Engineer: What is the target?

Analyst: A RelE/ParE family toxin of a type II toxin-antitoxin system from Polyangiaceae, possibly just one domain of it. The binder is a 79-residue minibinder.

Engineer: Here are the starting sequences.

Target: MTDVRFARRALGELERIEAWCQANATGLWSTFVAELAQAVRLLRAVPELGAEYQAGPAGVRRLLLEKTQFYVYYRYHPTKALVVILSIWSTRRRRSPSLR

Binder: MIKTAEELWERYKSGGISSEEAIKELKRLVREKAAKSKINDELEYFIRTAVRALEKGRPGLFAPALAIILEMLEEEEEQ

The two are predicted to dock like this:
Amino acid sequence: MTDVRFARRALGELERIEAWCQANATGLWSTFVAELAQAVRLLRAVPELGAEYQAGPAGVRRLLLEKTQFYVYYRYHPTKALVVILSIWSTRRRRSPSLR
Amino acid sequence: MIKTAEELWERYKSGGISSEEAIKELKRLVREKAAKSKINDELEYFIRTAVRALEKGRPGLFAPALAIILEMLEEEEEQ
């Protein structure tokens, strides 16, 4: 099994997503949370499931949360058996996240 | 008494229990699991994340961490 960790940026984005959902979108937060938990489960089993993100830094992949339309951007480190979730970002935003 | 991770999630999600109640029930479920098998480092990481989120009043971190933990507990039952 591959371990999954959240970068500090991704943790901050979760807080902002929750705040936005509470202000704007009844029910979206609970659906998002369920999709994110399922995504983590999938990445633990199949860390290369997400497509390579060609516009980003080397090694970055992304996985779409289909119901809520967020991308989970992550990097897989096979020698450490580790996935690091770098950013969680709505597909509806015009800008892409600034990743390293 | 909440007997499964799925039941805990449903009660928390519906608003039937508070985050503090959810953590108490989670700790009980994890103790039952620990009596049967080892707790892996990743499960411990997410438990610490959920506890810290509750202590610091960061609900946007608590719910995702809780959901991930409960998924992991269900996976281990399938093993």

Where is the site?

Analyst: It spans the target's D3 to F6 strand and neighbouring helices. Hydrophobic F6, L11, L14, W29, V33, L36, A37 and V40 are bordered by acidic E15 and E18 and basic R41 and R44. Every structure and binding outcome here is computed, not measured.

Engineer: Each mutant is compared with the reference, the best design so far. Is the interaction likely to be reinforced by E42L/P59M?

Analyst: No, likely badly undermined, with no reliable binding pose. Binder E42 hydrogen-bonds to the target's V4 backbone and forms a salt bridge with R44, and leucine's side chain can do neither. Binder P59 only grazes target E18 and W29, but may shape the start of helix 4. Either substitution could be responsible.

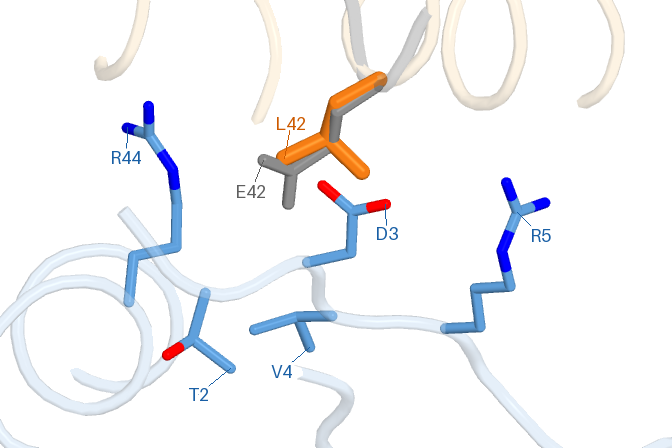
E42L is shown near target D3, V4 and R44, with the old side chain gray, the new one orange and target residues blue. These views use one predicted model apiece and draw its polar contacts as dashes; the text follows the consensus of the predictions, so the two can differ.

Engineer: True or false: I47V/I68V strengthens binding.

Analyst: False; predicted binding gets much weaker, and the binder cannot be placed with confidence. Binder I68 rests against target F6, A37 and V40, and valine, a carbon shorter, may underfill that patch. I47 makes no consistent target contact, though it could support the fold.

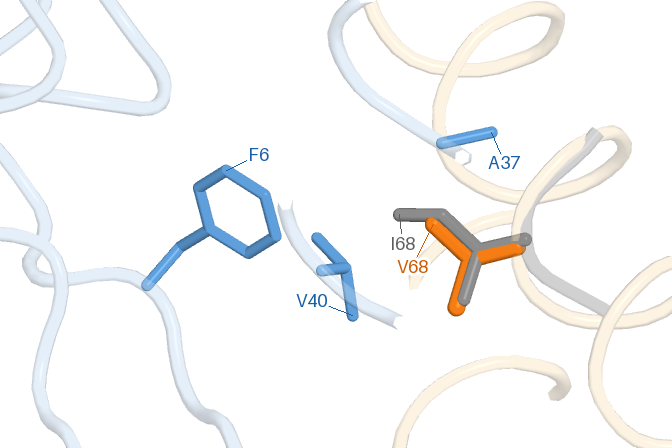
I68V is shown with target F6, A37 and V40.

Engineer: Comment on whether K13E/F46E favours or disfavours binding.

Analyst: It strongly disfavours predicted binding, leaving the pose uncertain. Binder F46 lies against target F6, where a carboxylate probably makes a poor neighbour. K13 only brushes target S30, but its charge is reversed too.

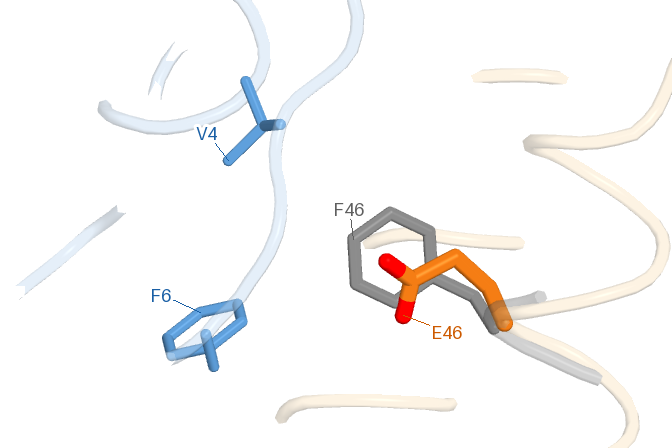
F46E is overlaid on the reference pose beside target V4 and F6.

Engineer: I'd welcome your opinion on whether Y45F/E75D pushes affinity up or down.

Analyst: Far down, by prediction, with no dependable pose. Binder Y45, which leans on target R5, loses its hydroxyl. Binder E75 touches target R41 and pairs with R44, a reach that aspartate may lack.

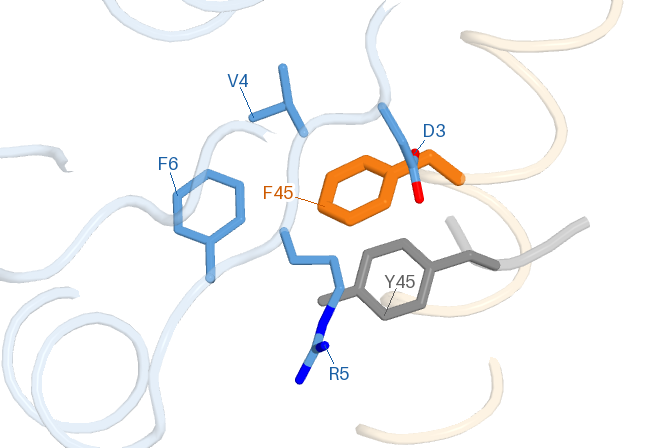
Y45F is shown along the target strand from D3 to F6.

Engineer: Is M72P/E75D likely to reinforce the interaction?

Analyst: No, likely severely undermined, and again the pose is unresolved. Binder M72 and E75 both meet target R44. Besides the shortened acid, a proline now sits inside helix 4, where it probably disrupts the backbone hydrogen bonds.

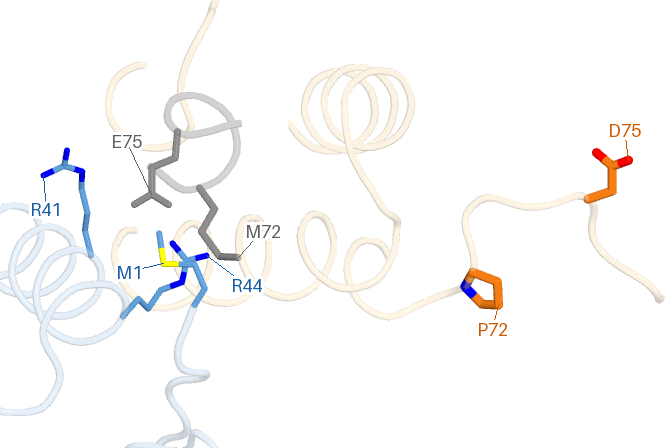
M72P/E75D is overlaid on the reference pose near target R41 and R44.

Engineer: True or false: P59I/L61D strengthens binding.

Analyst: False; modelled binding is far weaker, without a credible pose. Binder L61 covers target L11, L14 and E15, so aspartate would put a charge against two leucines and another acid. Losing the proline may also contribute.

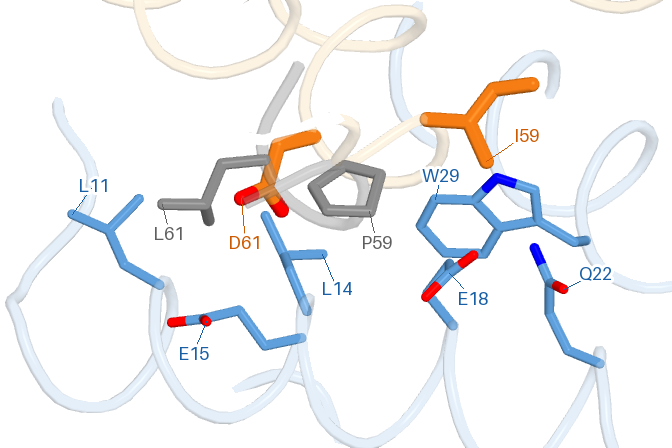
P59I/L61D is overlaid on the reference pose near target L11, L14, E15 and E18.

Engineer: Does R58K/P64V favour or disfavour binding?

Analyst: It favours predicted binding, and this mutant becomes the reference. Binder P64 touches target L14, W29 and V33, whereas V64 meets L14 and L36. At binder 58, the salt bridge with target E15 gives way to simple packing, while the backbones of G60 and L61 gain hydrogen bonds to E15. Binder E42's bridge to R44 and L61's packing against E15 disappear. Valine may seat the helix better, but neither substitution is seen alone.

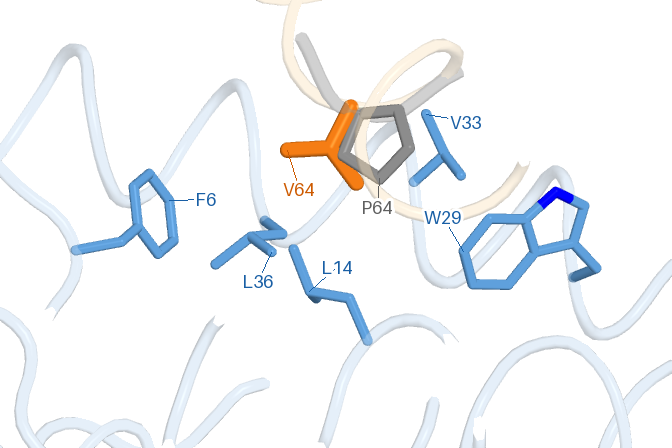
P64V is shown among target L14, W29, V33 and L36.

Engineer: Does N40S/E71D push affinity up or down?

Analyst: Up, the prediction says, so both substitutions join the reference. Binder E71 rests on target A37, whereas D71 lies against R41 and forms a salt bridge with it. That pairing plausibly helps. Binder 40 has no stable target contact either way, although an indirect effect is possible.

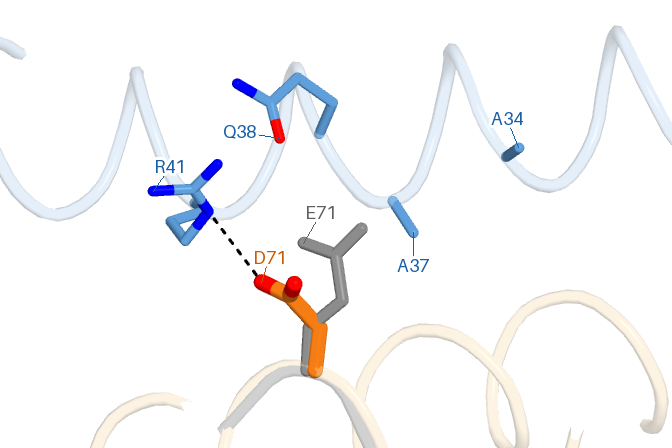
E71D is shown near target A37 and R41.

Engineer: Is the interaction likely to be reinforced by F46M/L61V?

Analyst: No, likely left as is, so the reference stays. Binder F46 by now only skims target V4 and F6, and methionine makes no lasting contact. Like L61, V61 touches target L11 and bonds through its backbone to E15, and it adds packing with L14 and E15. Binder K13 loses target S30. These small changes may offset each other.

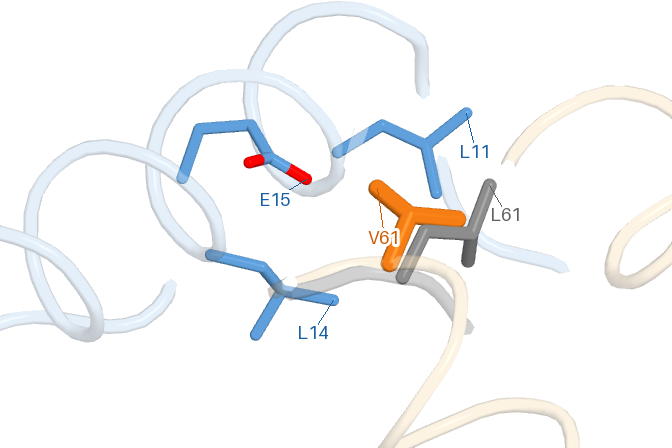
L61V is shown with target L11, L14 and E15.

Engineer: True or false: K13T/G60V strengthens binding.

Analyst: False; computed binding gets much weaker. Binder V60 presses against target L14, E15, E18 and W29, without glycine's backbone bond to E15, and T13 loses S30. The pose shifts: binder Y45 and F46 pick up contacts around target R44, while E42 leaves D3 and V4. I infer that position 60 has little room for a side chain.

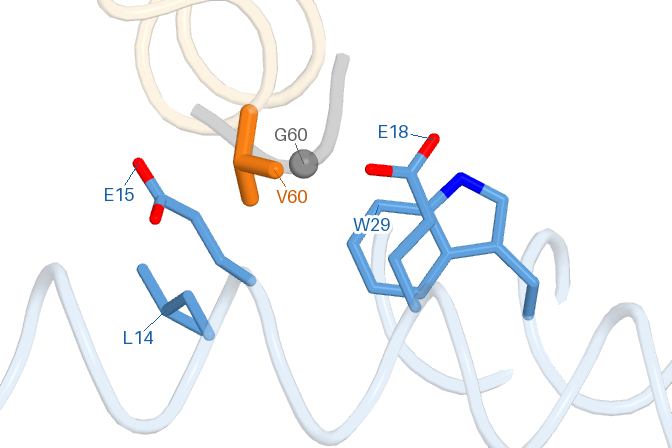
G60V is shown among target L14, E15, E18 and W29.

Engineer: Comment on whether P59K/G60R favours binding.

Analyst: It is predicted to disfavour it heavily. Binder R60 touches target W29 and forms salt bridges with E15 and E18, but the backbone bond to E15 goes. Binder 59 loses E18, K58 loses E15 and A63 loses W29. The charge pairs apparently cannot make up for disturbing this end of the helix.

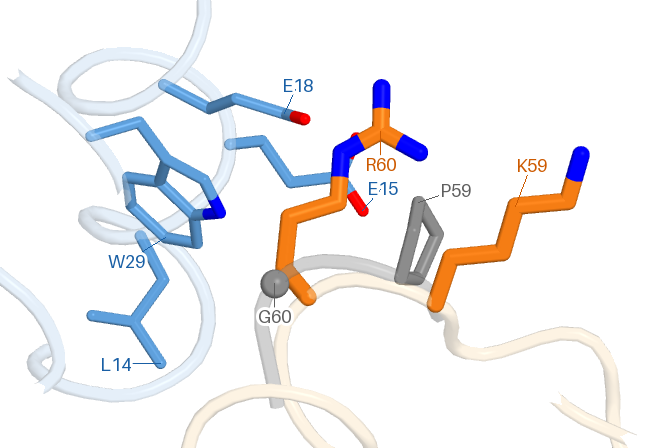
P59K/G60R is shown near target E15, E18 and W29.

Engineer: What is your opinion of E42R/F46W: affinity up or down?

Analyst: Sharply down, as modelled. Binder R42 escapes the like charge of target D3, but meets another in R44 and loses the V4 hydrogen bond. Binder W46 and V64 now touch target F6, while I68 loses it, so the larger ring may intrude. Binder W9 also moves from target V33 to W29, and K13 leaves S30.

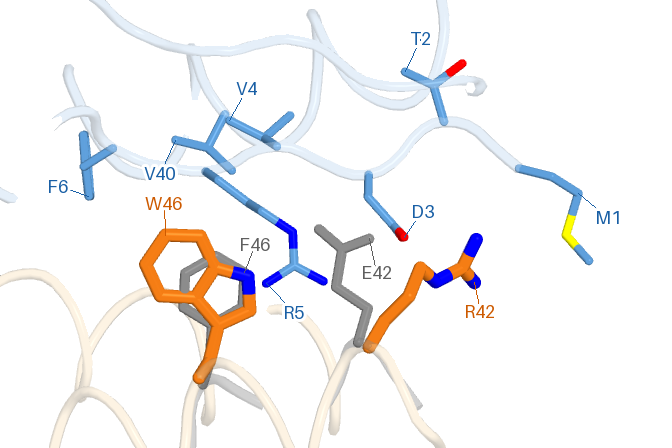
E42R/F46W is shown near target D3, V4, F6 and V40.

Engineer: Is V64F/I68V likely to reinforce the interaction?

Analyst: No, likely greatly undermined. Binder F64 adds target F6 and V33 to L14 and L36, but V68 keeps only A37, giving up F6 and V40. Binder Y45 gains a hydrogen bond to the F6 backbone. Extra bulk at 64 seemingly cannot replace isoleucine's reach at 68, and may itself crowd the site.

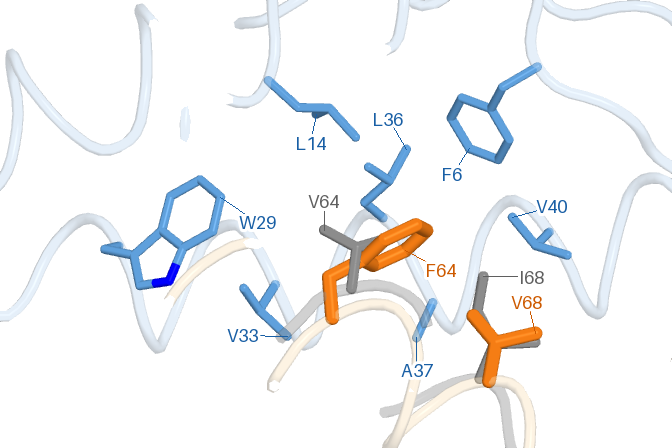
V64F/I68V is shown against target F6, L14, V33, L36, A37 and V40.

Engineer: True or false: E42F/A63E strengthens binding.

Analyst: False; binding is expected to weaken. Binder F42 trades target D3 and the V4 hydrogen bond for packing with V40 and R44, and E75 loses its R44 bridge. Binder E63 keeps alanine's contact with target W29 and adds a hydrogen bond, but sits near acidic E18. G60 gains a backbone bond to E18, yet the lost pairings and the repulsion probably weigh more.

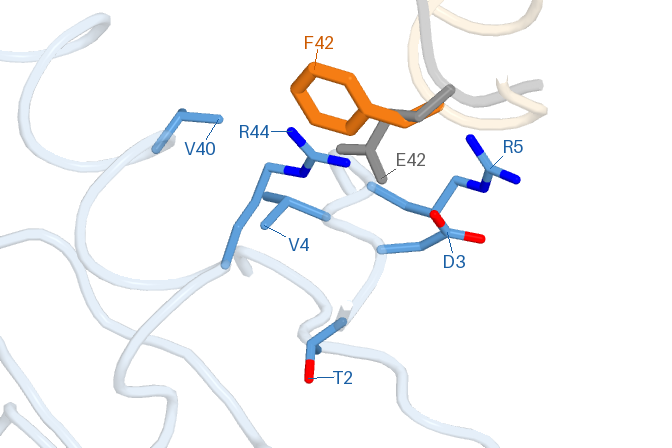
E42F is shown with target D3, V4, V40 and R44.

Engineer: Does E42D/M72I favour or disfavour binding?

Analyst: It disfavours predicted binding. Binder D42, still near target D3's charge, gains a bridge to R44 but drops the V4 bond, perhaps for lack of length. Binder I72 touches R44 as methionine does, while D71 loses its bridge to R41.

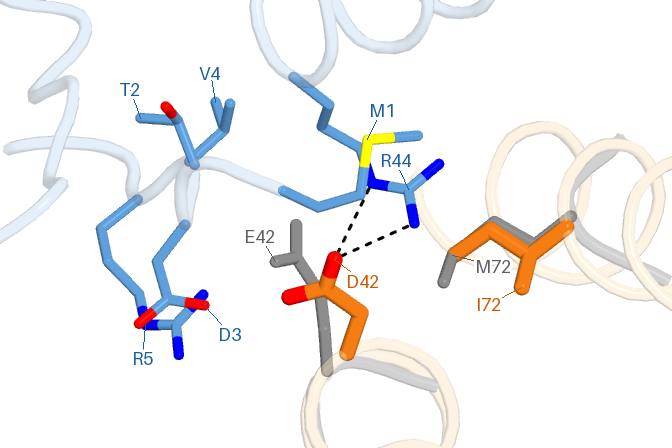
E42D/M72I is shown near target D3, V4 and R44.

Engineer: Would you say L61A/M72Q pushes affinity up or down?

Analyst: Neither direction, it seems from the prediction, and the reference stands. Binder A61 loses target L11 but keeps its backbone bond to E15, and Q72 only grazes R44. There may be compensation: binder T49 picks up L11, Y45 bonds to the F6 backbone, and the G60 backbone bonds to E18.

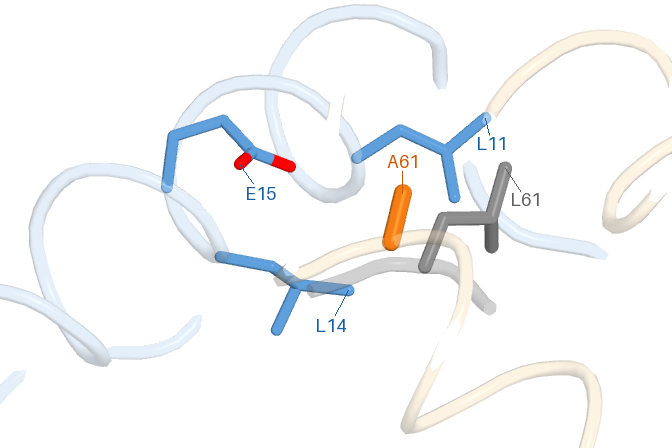
L61A is shown with target L11, L14 and E15.

Engineer: Is the interaction likely to be reinforced by F46L/P59Y?

Analyst: No, likely undermined by a wide margin. Binder L46 loses a faint contact with target V4 and F6, and Y59 has less contact with E18 than proline does. Such small changes don't explain the drop, though proline may matter for backbone shape.

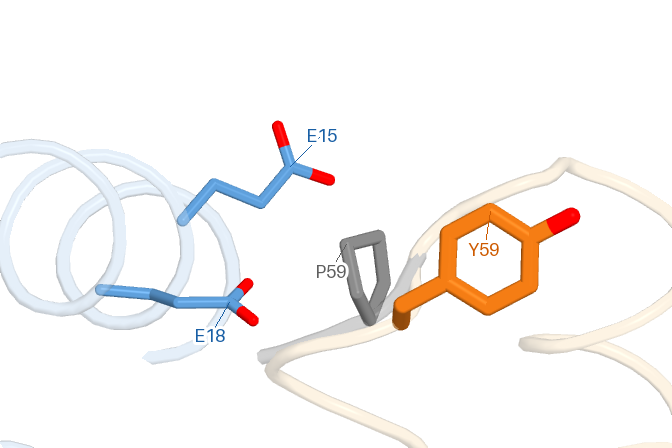
P59Y is shown beside target E15 and E18.

Engineer: True or false: A63Y/I68W strengthens binding.

Analyst: False; predicted binding is far weaker, with no trustworthy pose. Binder A63 sits against target W29, and I68 against F6, A37 and V40. Two large rings probably overfill that face.

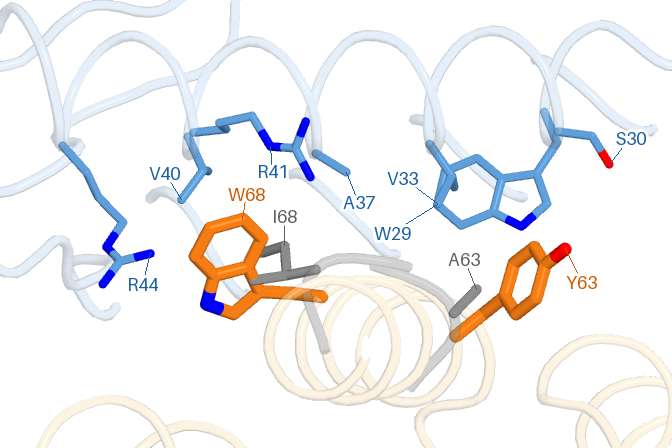
A63Y/I68W is shown near target W29, V33, A37 and V40.

Engineer: Which design is best overall?

Analyst: The one carrying N40S/R58K/P64V/E71D. It is predicted to bind far better than the start, with a confidently modelled interface.

Its sequence: MIKTAEELWERYKSGGISSEEAIKELKRLVREKAAKSKISDELEYFIRTAVRALEKGKPGLFAVALAIILDMLEEEEEQ

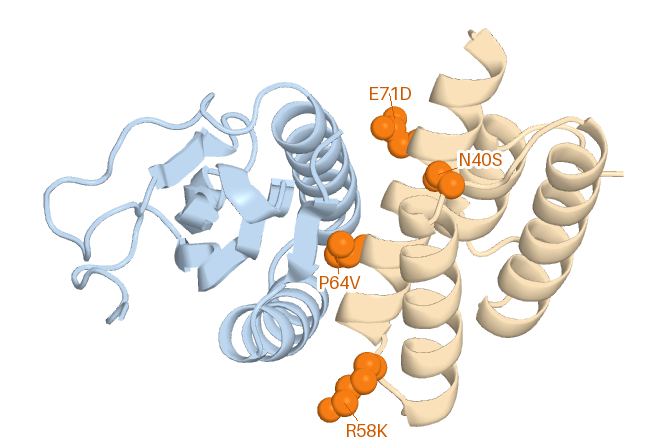
The final complex is shown with the target pale blue, the binder pale orange and the side chains that differ from the start as orange spheres.

Engineer: What does this target want from a binder?

Analyst: Substitutions come in pairs, so single positions are judged by inference. The predictions favour medium aliphatic side chains on binder helix 4: V64 against target L14 and L36, and I68 against F6, A37 and V40, with small A63 beside W29. They favour P59 and G60 at the start of that helix, where the backbones of 60 and 61 bond to target E15 and K58 lies alongside. Position 61 appears to accept leucine, valine or alanine.

At the edges, they favour binder D71 and E75 paired with target R41 and R44, E42 reaching the V4 backbone despite nearby D3, and Y45 against R5. Position 46 appears to accept phenylalanine or methionine, and 72 methionine or glutamine. They count against a side chain at 60, replacing P59 or E42, acids at 46, 61 or 63, proline at 72, shortening 68 or 75, and large rings at 63, 64 or 68. New contacts seem to be worth little when they displace these anchors.